# Nanobody designs against a Streptomyces DSBA-like thioredoxin domain protein

The target is a DSBA-like thioredoxin domain protein from Streptomyces.

Target sequence: MSDSTPVGTTARPVLDVWCELQCPDCRTALDDLRALRARYGDRLELRLRHFPLEKHKYAFAGAQAAEEAAVQGQGWAYVEAVLGRVEELERKGEPFLVKVARELGLDAEEFDTALIDGRHILIVDADQAEGKAIGVTGTPTYVIGDERLDGGKSQEGLRERIEEIADRLLGEREA

Starting nanobody, numbered sequentially along the chain: DVQLVESGGGLVQPGGSLRLSCAASESISDFEYLAWYRQGPGEQRELVAVILYAGHTKYADSVKGRFTISRDNAKNMVYLLMSNLRPEDTAVYYCNRVGWTPWGQGTQVTVSS

Structure prediction before any mutation:
Amino acid sequence: MSDSTPVGTTARPVLDVWCELQCPDCRTALDDLRALRARYGDRLELRLRHFPLEKHKYAFAGAQAAEEAAVQGQGWAYVEAVLGRVEELERKGEPFLVKVARELGLDAEEFDTALIDGRHILIVDADQAEGKAIGVTGTPTYVIGDERLDGGKSQEGLRERIEEIADRLLGEREA
Amino acid sequence: DVQLVESGGGLVQPGGSLRLSCAASESISDFEYLAWYRQGPGEQRELVAVILYAGHTKYADSVKGRFTISRDNAKNMVYLLMSNLRPEDTAVYYCNRVGWTPWGQGTQVTVSS
């Protein structure tokens, strides 16, 4: 069974983070995501949603790489490692994605095969299409509860707004 | 900017076949991911087939085994061979690079008994 809840319980709040691995603003957002994880732990689910921007040549490949890393059990670690070196992705492209997988101890041969055979293309495309349908136009974009928060122009105050919404949702869940 | 123009749609009976064509205004040799999408009435556009530069192909489960995507880089063409067509395949079909925003006019495929 996926993460579905038993009958009679309220699902924990989810923060969807629409991002892509060639986006410098998504790198900047990592500090806020770490702070949110530290504050809420397992009470708030942080879920990565793929939104590769057309202007970033390796964003789509990066999204496929993140999916393969998640299959191998290190999705967020991989995302953080690549975003922390986003300029290397821009310069070096797909070989850099495989290098990071190797540095993290992932199965680099399977990882490289996953980038070549397109096994994750449909998942990434489906995320991007859903993002467009709900009004995502840039990255990072946060969705929590009924609110969409655009971090592509400015991230000022967004963590605080996310915390306000998360606290409200957790209060309703616990009430 | 590369323009992608779809053609080859039409009315066909269930079980029939059609071949869709997509003509590019410029070379497609550098495009890593080329795809066919479709949009049925009241539905969101969905990817049905993708072909990578190296020749790997992937298909949505709904068309797997019935549709075949191919590319001819020398002619700047992408094709979709559709076999054993079903009424649920009725849609406007679009050719595009995966992740690209500009869409062509598409080509209508109608499967009706």

None of these binders was made or assayed, and all structures and effects on binding are predictions.

## CDR1 and CDR2 along the target's helices

Design 1 introduced Y33F and Y59T into the starting nanobody, which served as the first reference. In CDR1, Y33 lay against the target's F60 and I121 and hydrogen-bonded to its Q64, while Y59 in CDR2 only grazed the target's L122. Predicted binding was greatly reduced. The complex could not be modelled reliably, and this design alone could not show which mutation was responsible.

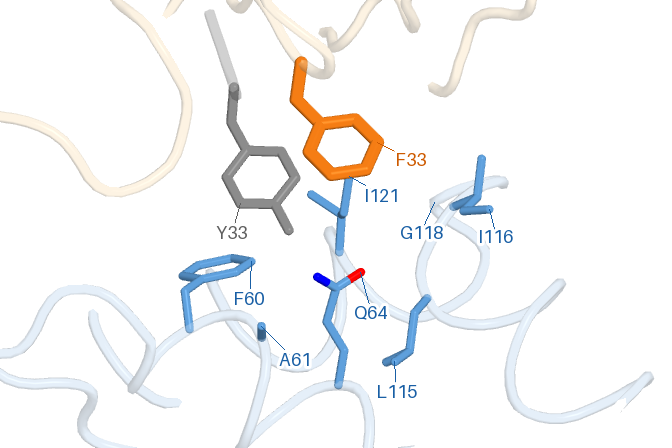
Y33F near target residues including F60, Q64 and I121, with the old side chain in gray, the new one in orange and the target in blue. Only one of the repeated predictions is pictured each time, with dashes for its possible hydrogen bonds; only those that persist from model to model count as bonds in the text.

Design 2 paired H56D with P102S. The CDR2 residue H56 rested against the target's I116 and D117, and P102 in CDR3 had no consistent contact with the target. The pair sharply reduced predicted binding and left the binder's placement uncertain. An aspartate beside the target's D117 could bring charge repulsion, but losing the proline could also have altered CDR3, and the two effects were not separated.

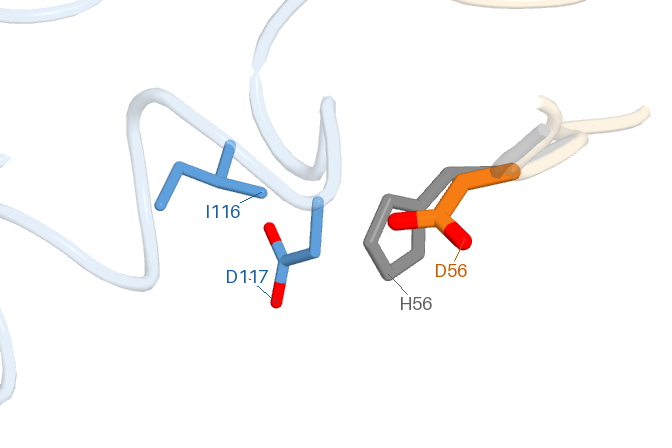
H56D beside the target's I116 and D117, with the variant overlaid on the earlier design's pose.

In design 3, Y33R replaced the ring that met the target's F60, I121 and Q64 with a long, positively charged side chain. Predicted binding was reduced by a wide margin, and no dependable binding mode emerged. Arginine can donate hydrogen bonds, but it was probably a poor substitute for an aromatic ring against two hydrophobic residues.

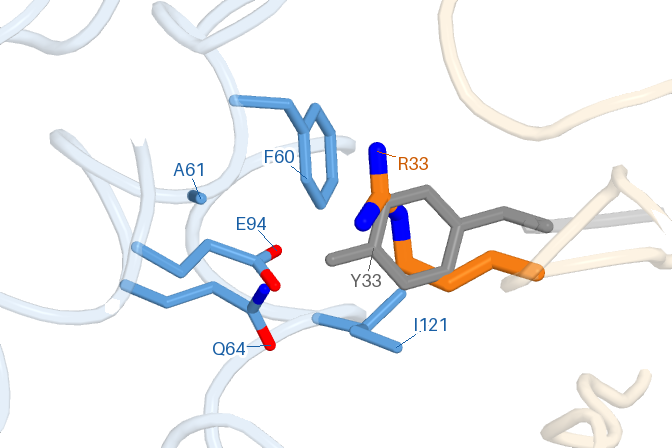
Y33R with the target's F60, A61, Q64, E94 and I121.

Design 4 carried Y59K, at the CDR2 position that just brushed the target's L122. This reduced predicted binding. K59 remained in equally faint contact with L122, and the neighboring binder residue K58 now leaned on that leucine. The contacts did not explain the loss.

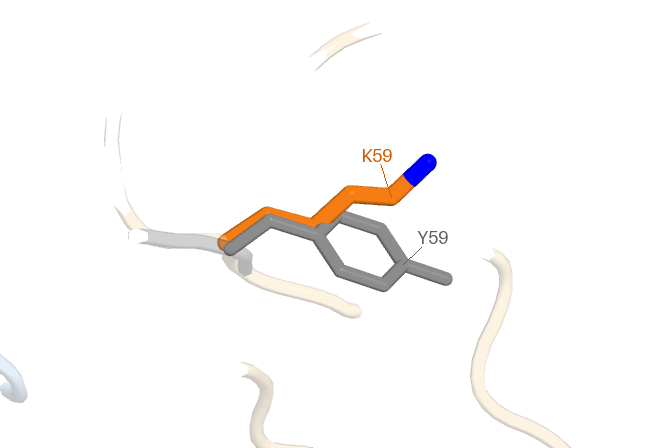
Y59K, with no target residue near enough to be drawn.

The mutation in design 5, V50I, added a carbon to a CDR2 side chain that sat against the target's I121. A large reduction in predicted binding followed, and the model did not settle on a trustworthy pose. The binder's Y33 and L52 also met I121, so there may have been no room for anything larger than valine.

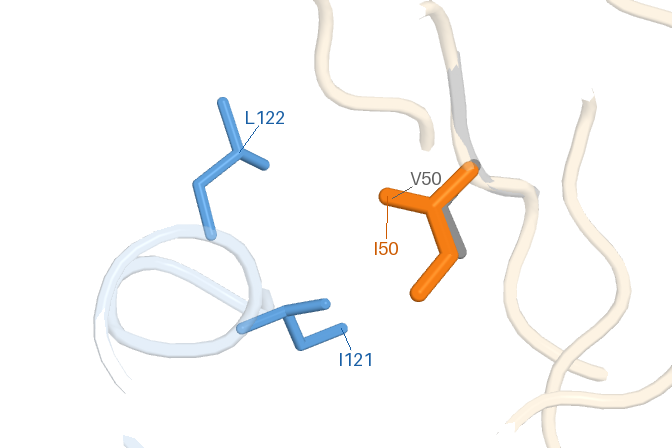
V50I near the target's I121 and L122, with the variant overlaid on the earlier design's pose.

Design 6 made Y33F on its own, keeping the ring that faced the target's F60 and I121 and removing the hydroxyl available to Q64. Predicted binding was strongly reduced, with no reliable model of the complex. This mutation was therefore sufficient for a loss like that of design 1. The hydrogen bond to Q64 probably helped fix the ring in place.

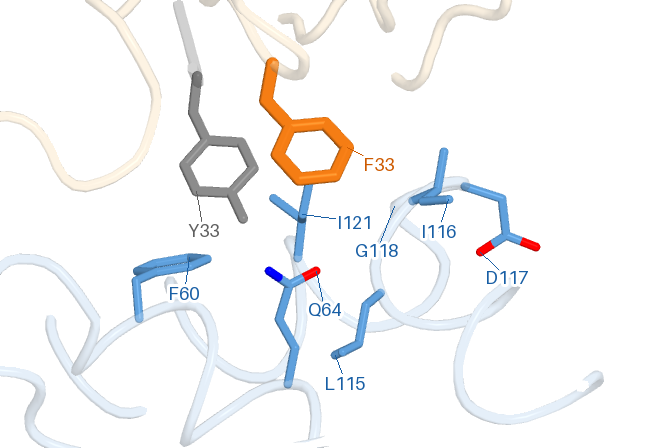
Y33F with surrounding target residues, including F60, Q64, I116 and I121.

Design 7 isolated Y59T, shortening the side chain that skimmed the target's L122. Predicted binding was reduced, though less severely than in design 1. T59 kept the same marginal contact, so the interface offered no clear cause. The starting nanobody remained the reference.

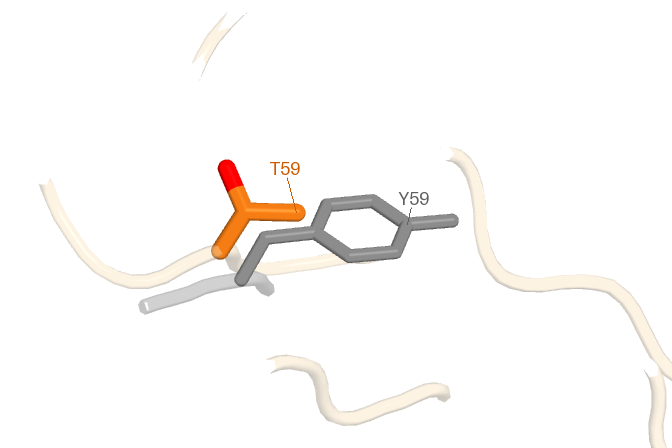
Y59T, shown without target residues because none lies close enough.

## The contacts at the target's G118 and E54

Design 8 combined K58N in CDR2 with T101S in CDR3. K58 had lain along the target's G118 and R119, and T101 had hydrogen-bonded to the target's loop residue E54 through both backbone and side chain. Predicted binding was greatly improved, and this design became the reference.

N58 formed hydrogen bonds to the backbone of the target's D117 and G118. S101 kept the bonds to E54 and added one to the target's K132, while the binder's V98 gained contact with I121. A short, neutral amide plausibly suited the exposed backbone better than a lysine held beside the positive R119, and serine may have had more freedom to orient its hydroxyl. Neither mutation was tried alone, so the gain belonged to the pair.

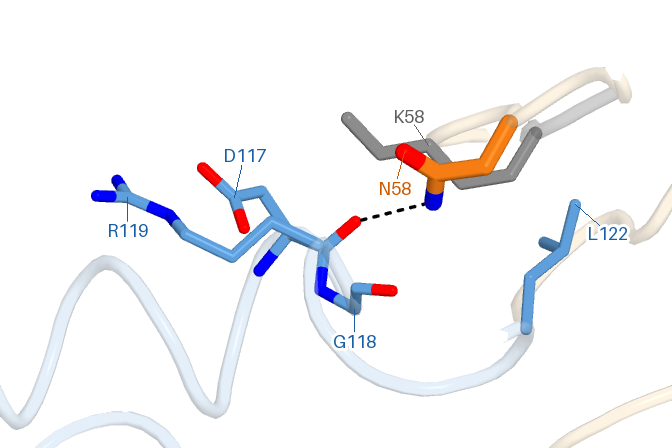
K58N with the target's D117, G118, R119 and L122.

On this background, design 9 added Y59N at the fringe of the target's L122. The result was reduced predicted binding. N59 still made only glancing contact with L122, and the binder's H56 lost its contact with I116. Lysine, threonine and asparagine had now all fared worse than tyrosine, which suggested that the ring supported the shape of CDR2 more than it engaged the target.

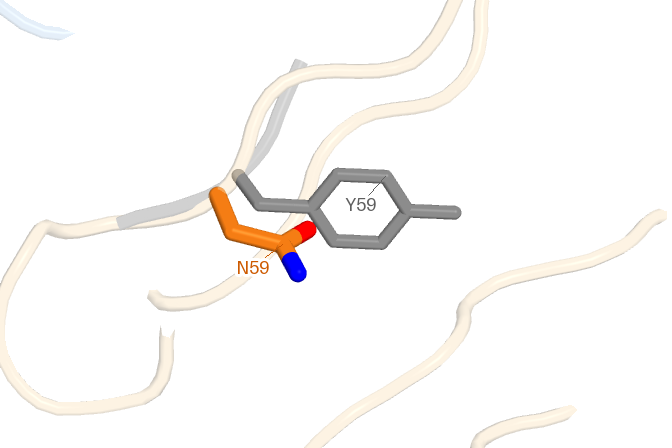
Y59N, with no target residue within drawing range.

## CDR1 and CDR3 around the target's F60

Design 10 reversed a charge in CDR1 with E32K, at a position that had made no persistent contact with the target. Predicted binding improved, and the mutation was carried into the new reference. K32 formed a salt bridge with the target's E94, so a likely repulsion between glutamates had become an attraction. The binder's H56 lost contact with I116 here too, showing that this loss was compatible with an overall gain.

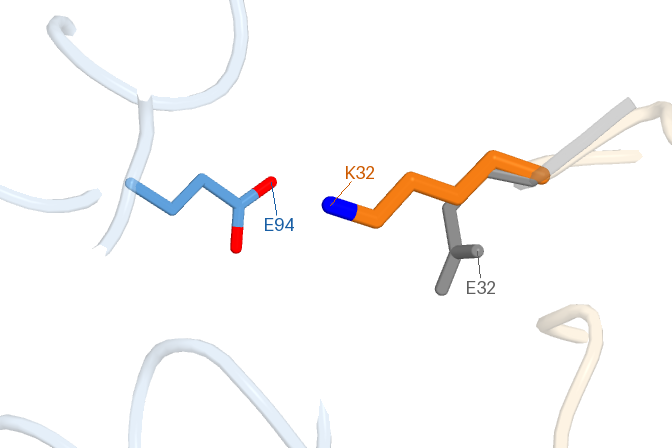
E32K and the target's E94.

In design 11, Y33W put a larger ring in place of the tyrosine that contacted the target's F60 and I121 and hydrogen-bonded to Q64. Predicted binding was reduced. W33 touched all three residues but made no hydrogen bond to Q64. Elsewhere in the binder, V50 lost contact with I121 and S101 lost its backbone bond to E54. The bulkier ring may have nudged the binder out of position.

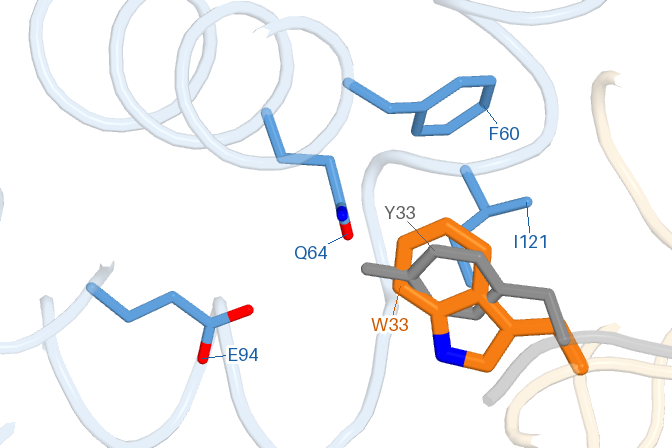
Y33W among the target's F60, Q64, E94 and I121.

Design 12 changed CDR3 with V98A and W100Y. V98 had rested against the target's F60, and W100 had only just reached E54. Together the mutations reduced predicted binding. A98 still met F60 and Y100 lay more closely against E54, but the S101 side chain lost its hydrogen bond to that glutamate. Less hydrophobic surface at position 98 or a disturbed contact with E54 could account for the result, and neither mutation could be singled out.

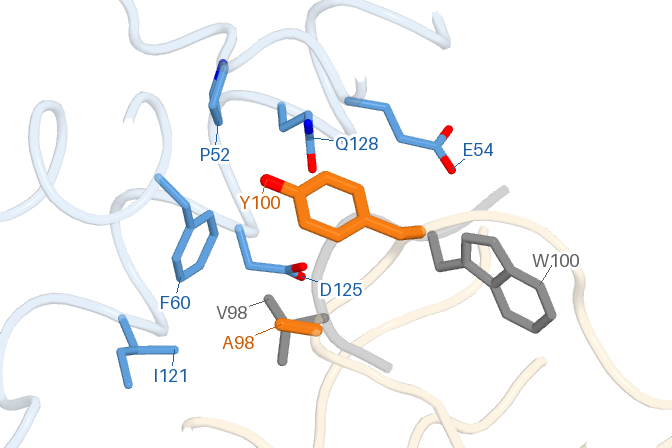
V98A and W100Y with nearby target residues, including E54, F60, I121 and Q128.

With Y33A, design 13 trimmed the side chain spanning the target's F60, Q64 and I121 to a methyl group. Predicted binding was heavily reduced. A33 retained only a faint touch on I121. Losing both the ring and the hydroxyl probably left a gap at the center of the interface.

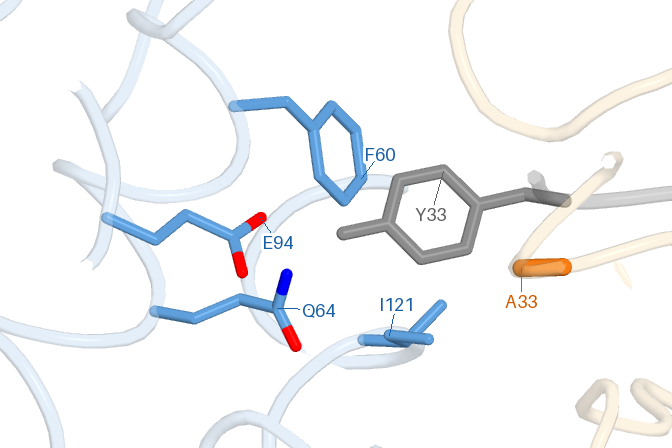
Y33A with the target's F60, Q64, E94 and I121.

Design 14 revisited Y33F, now in the presence of K32, N58 and S101. The reference tyrosine still lay against the target's F60 and I121 and bonded to Q64. Predicted binding was reduced, although this time the complex could be modelled. F33 preserved the hydrophobic contacts without the Q64 bond. The binder's H56 regained I116, while S101 lost its backbone bond to E54. The accumulated mutations may have cushioned the loss, but the hydroxyl still appeared to matter.

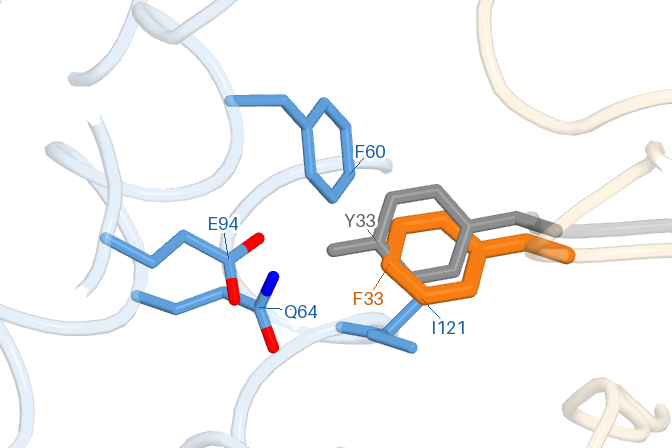
Y33F alongside the target's F60, Q64, E94 and I121.

Design 15 gave CDR3 a new side chain through G99N. The glycine had been in only light contact with the target's E54, D125 and Q128. This mutation improved predicted binding, and the design took over as the reference. N99 settled against the target's F60 and hydrogen-bonded to Q128. Asparagine probably filled unused space while offering an amide suited to the polar residues bordering F60.

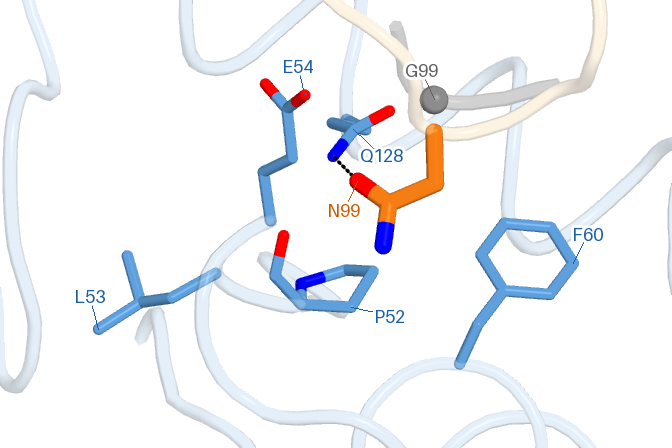
G99N with the target's P52, L53, E54, F60 and Q128.

Next door, design 16 made V98I, slightly enlarging a side chain that met the target's F60. Predicted binding was essentially unchanged, and valine was retained. I98 contacted F60 as before and picked up no new partner. The site apparently had room for the extra carbon but gained nothing from it.

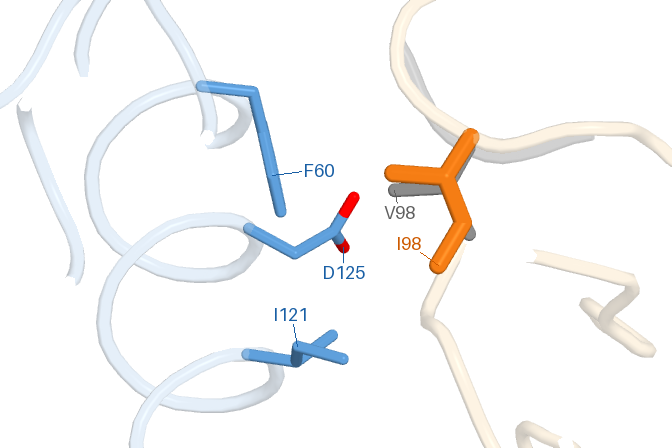
V98I near the target's F60, I121 and D125.

In design 17, Y33N substituted a short amide for the tyrosine that reached the target's F60, I121 and Q64. Predicted binding was reduced. N33 made no lasting contact with the target, although the binder's V98 picked up contact with I121. Asparagine was presumably too short to reach Q64 and lacked a ring to cover the hydrophobic residues.

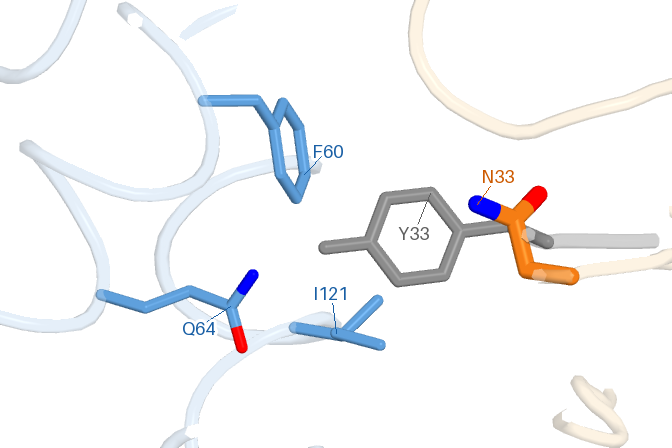
Y33N with the target's F60, Q64 and I121.

## The complete interface

The best design overall was design 15, which carried E32K, K58N, G99N and T101S. Its predicted binding was greatly improved over the starting nanobody, and its interface was modelled with confidence.

Final sequence: DVQLVESGGGLVQPGGSLRLSCAASESISDFKYLAWYRQGPGEQRELVAVILYAGHTNYADSVKGRFTISRDNAKNMVYLLMSNLRPEDTAVYYCNRVNWSPWGQGTQVTVSS

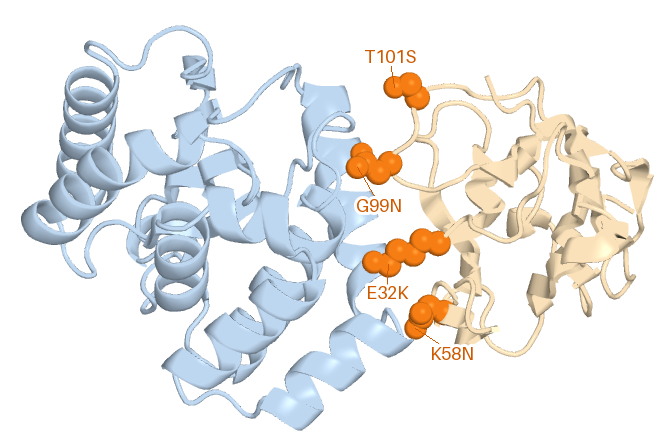
The whole final complex, with the target in pale blue, the binder in pale orange and the side chains that differ from the start as orange spheres.

The predictions favored a closely fitted hydrophobic center on the target's helical residues F60 and I121. The binder's Y33 covered both and bonded to Q64, and phenylalanine, tryptophan, arginine, alanine and asparagine all fell short of it. V50 and L52 completed the contact with I121, and V98 met F60. Valine was preferred to isoleucine at position 50, whereas either served at 98. The framework contributed Y37 at the target's D125, L47 at L122 and D125, and Q44 at A133, though these positions were never varied.

Around that center, the predictions favored polar side chains matched to specific target groups: a positive residue at binder position 32 for E94, and an amide at 99 for Q128. They also favored an amide at 58 for the D117 and G118 backbone together with a small hydroxyl at 101 for E54, a combination supported only as a pair.

The changes to avoid, on this computed evidence, were replacing Y33, enlarging V50 and exchanging Y59 for a non-aromatic polar residue, despite how little it touched the target. The pairs H56D with P102S and V98A with W100Y were also disfavored, with the share of each mutation unresolved.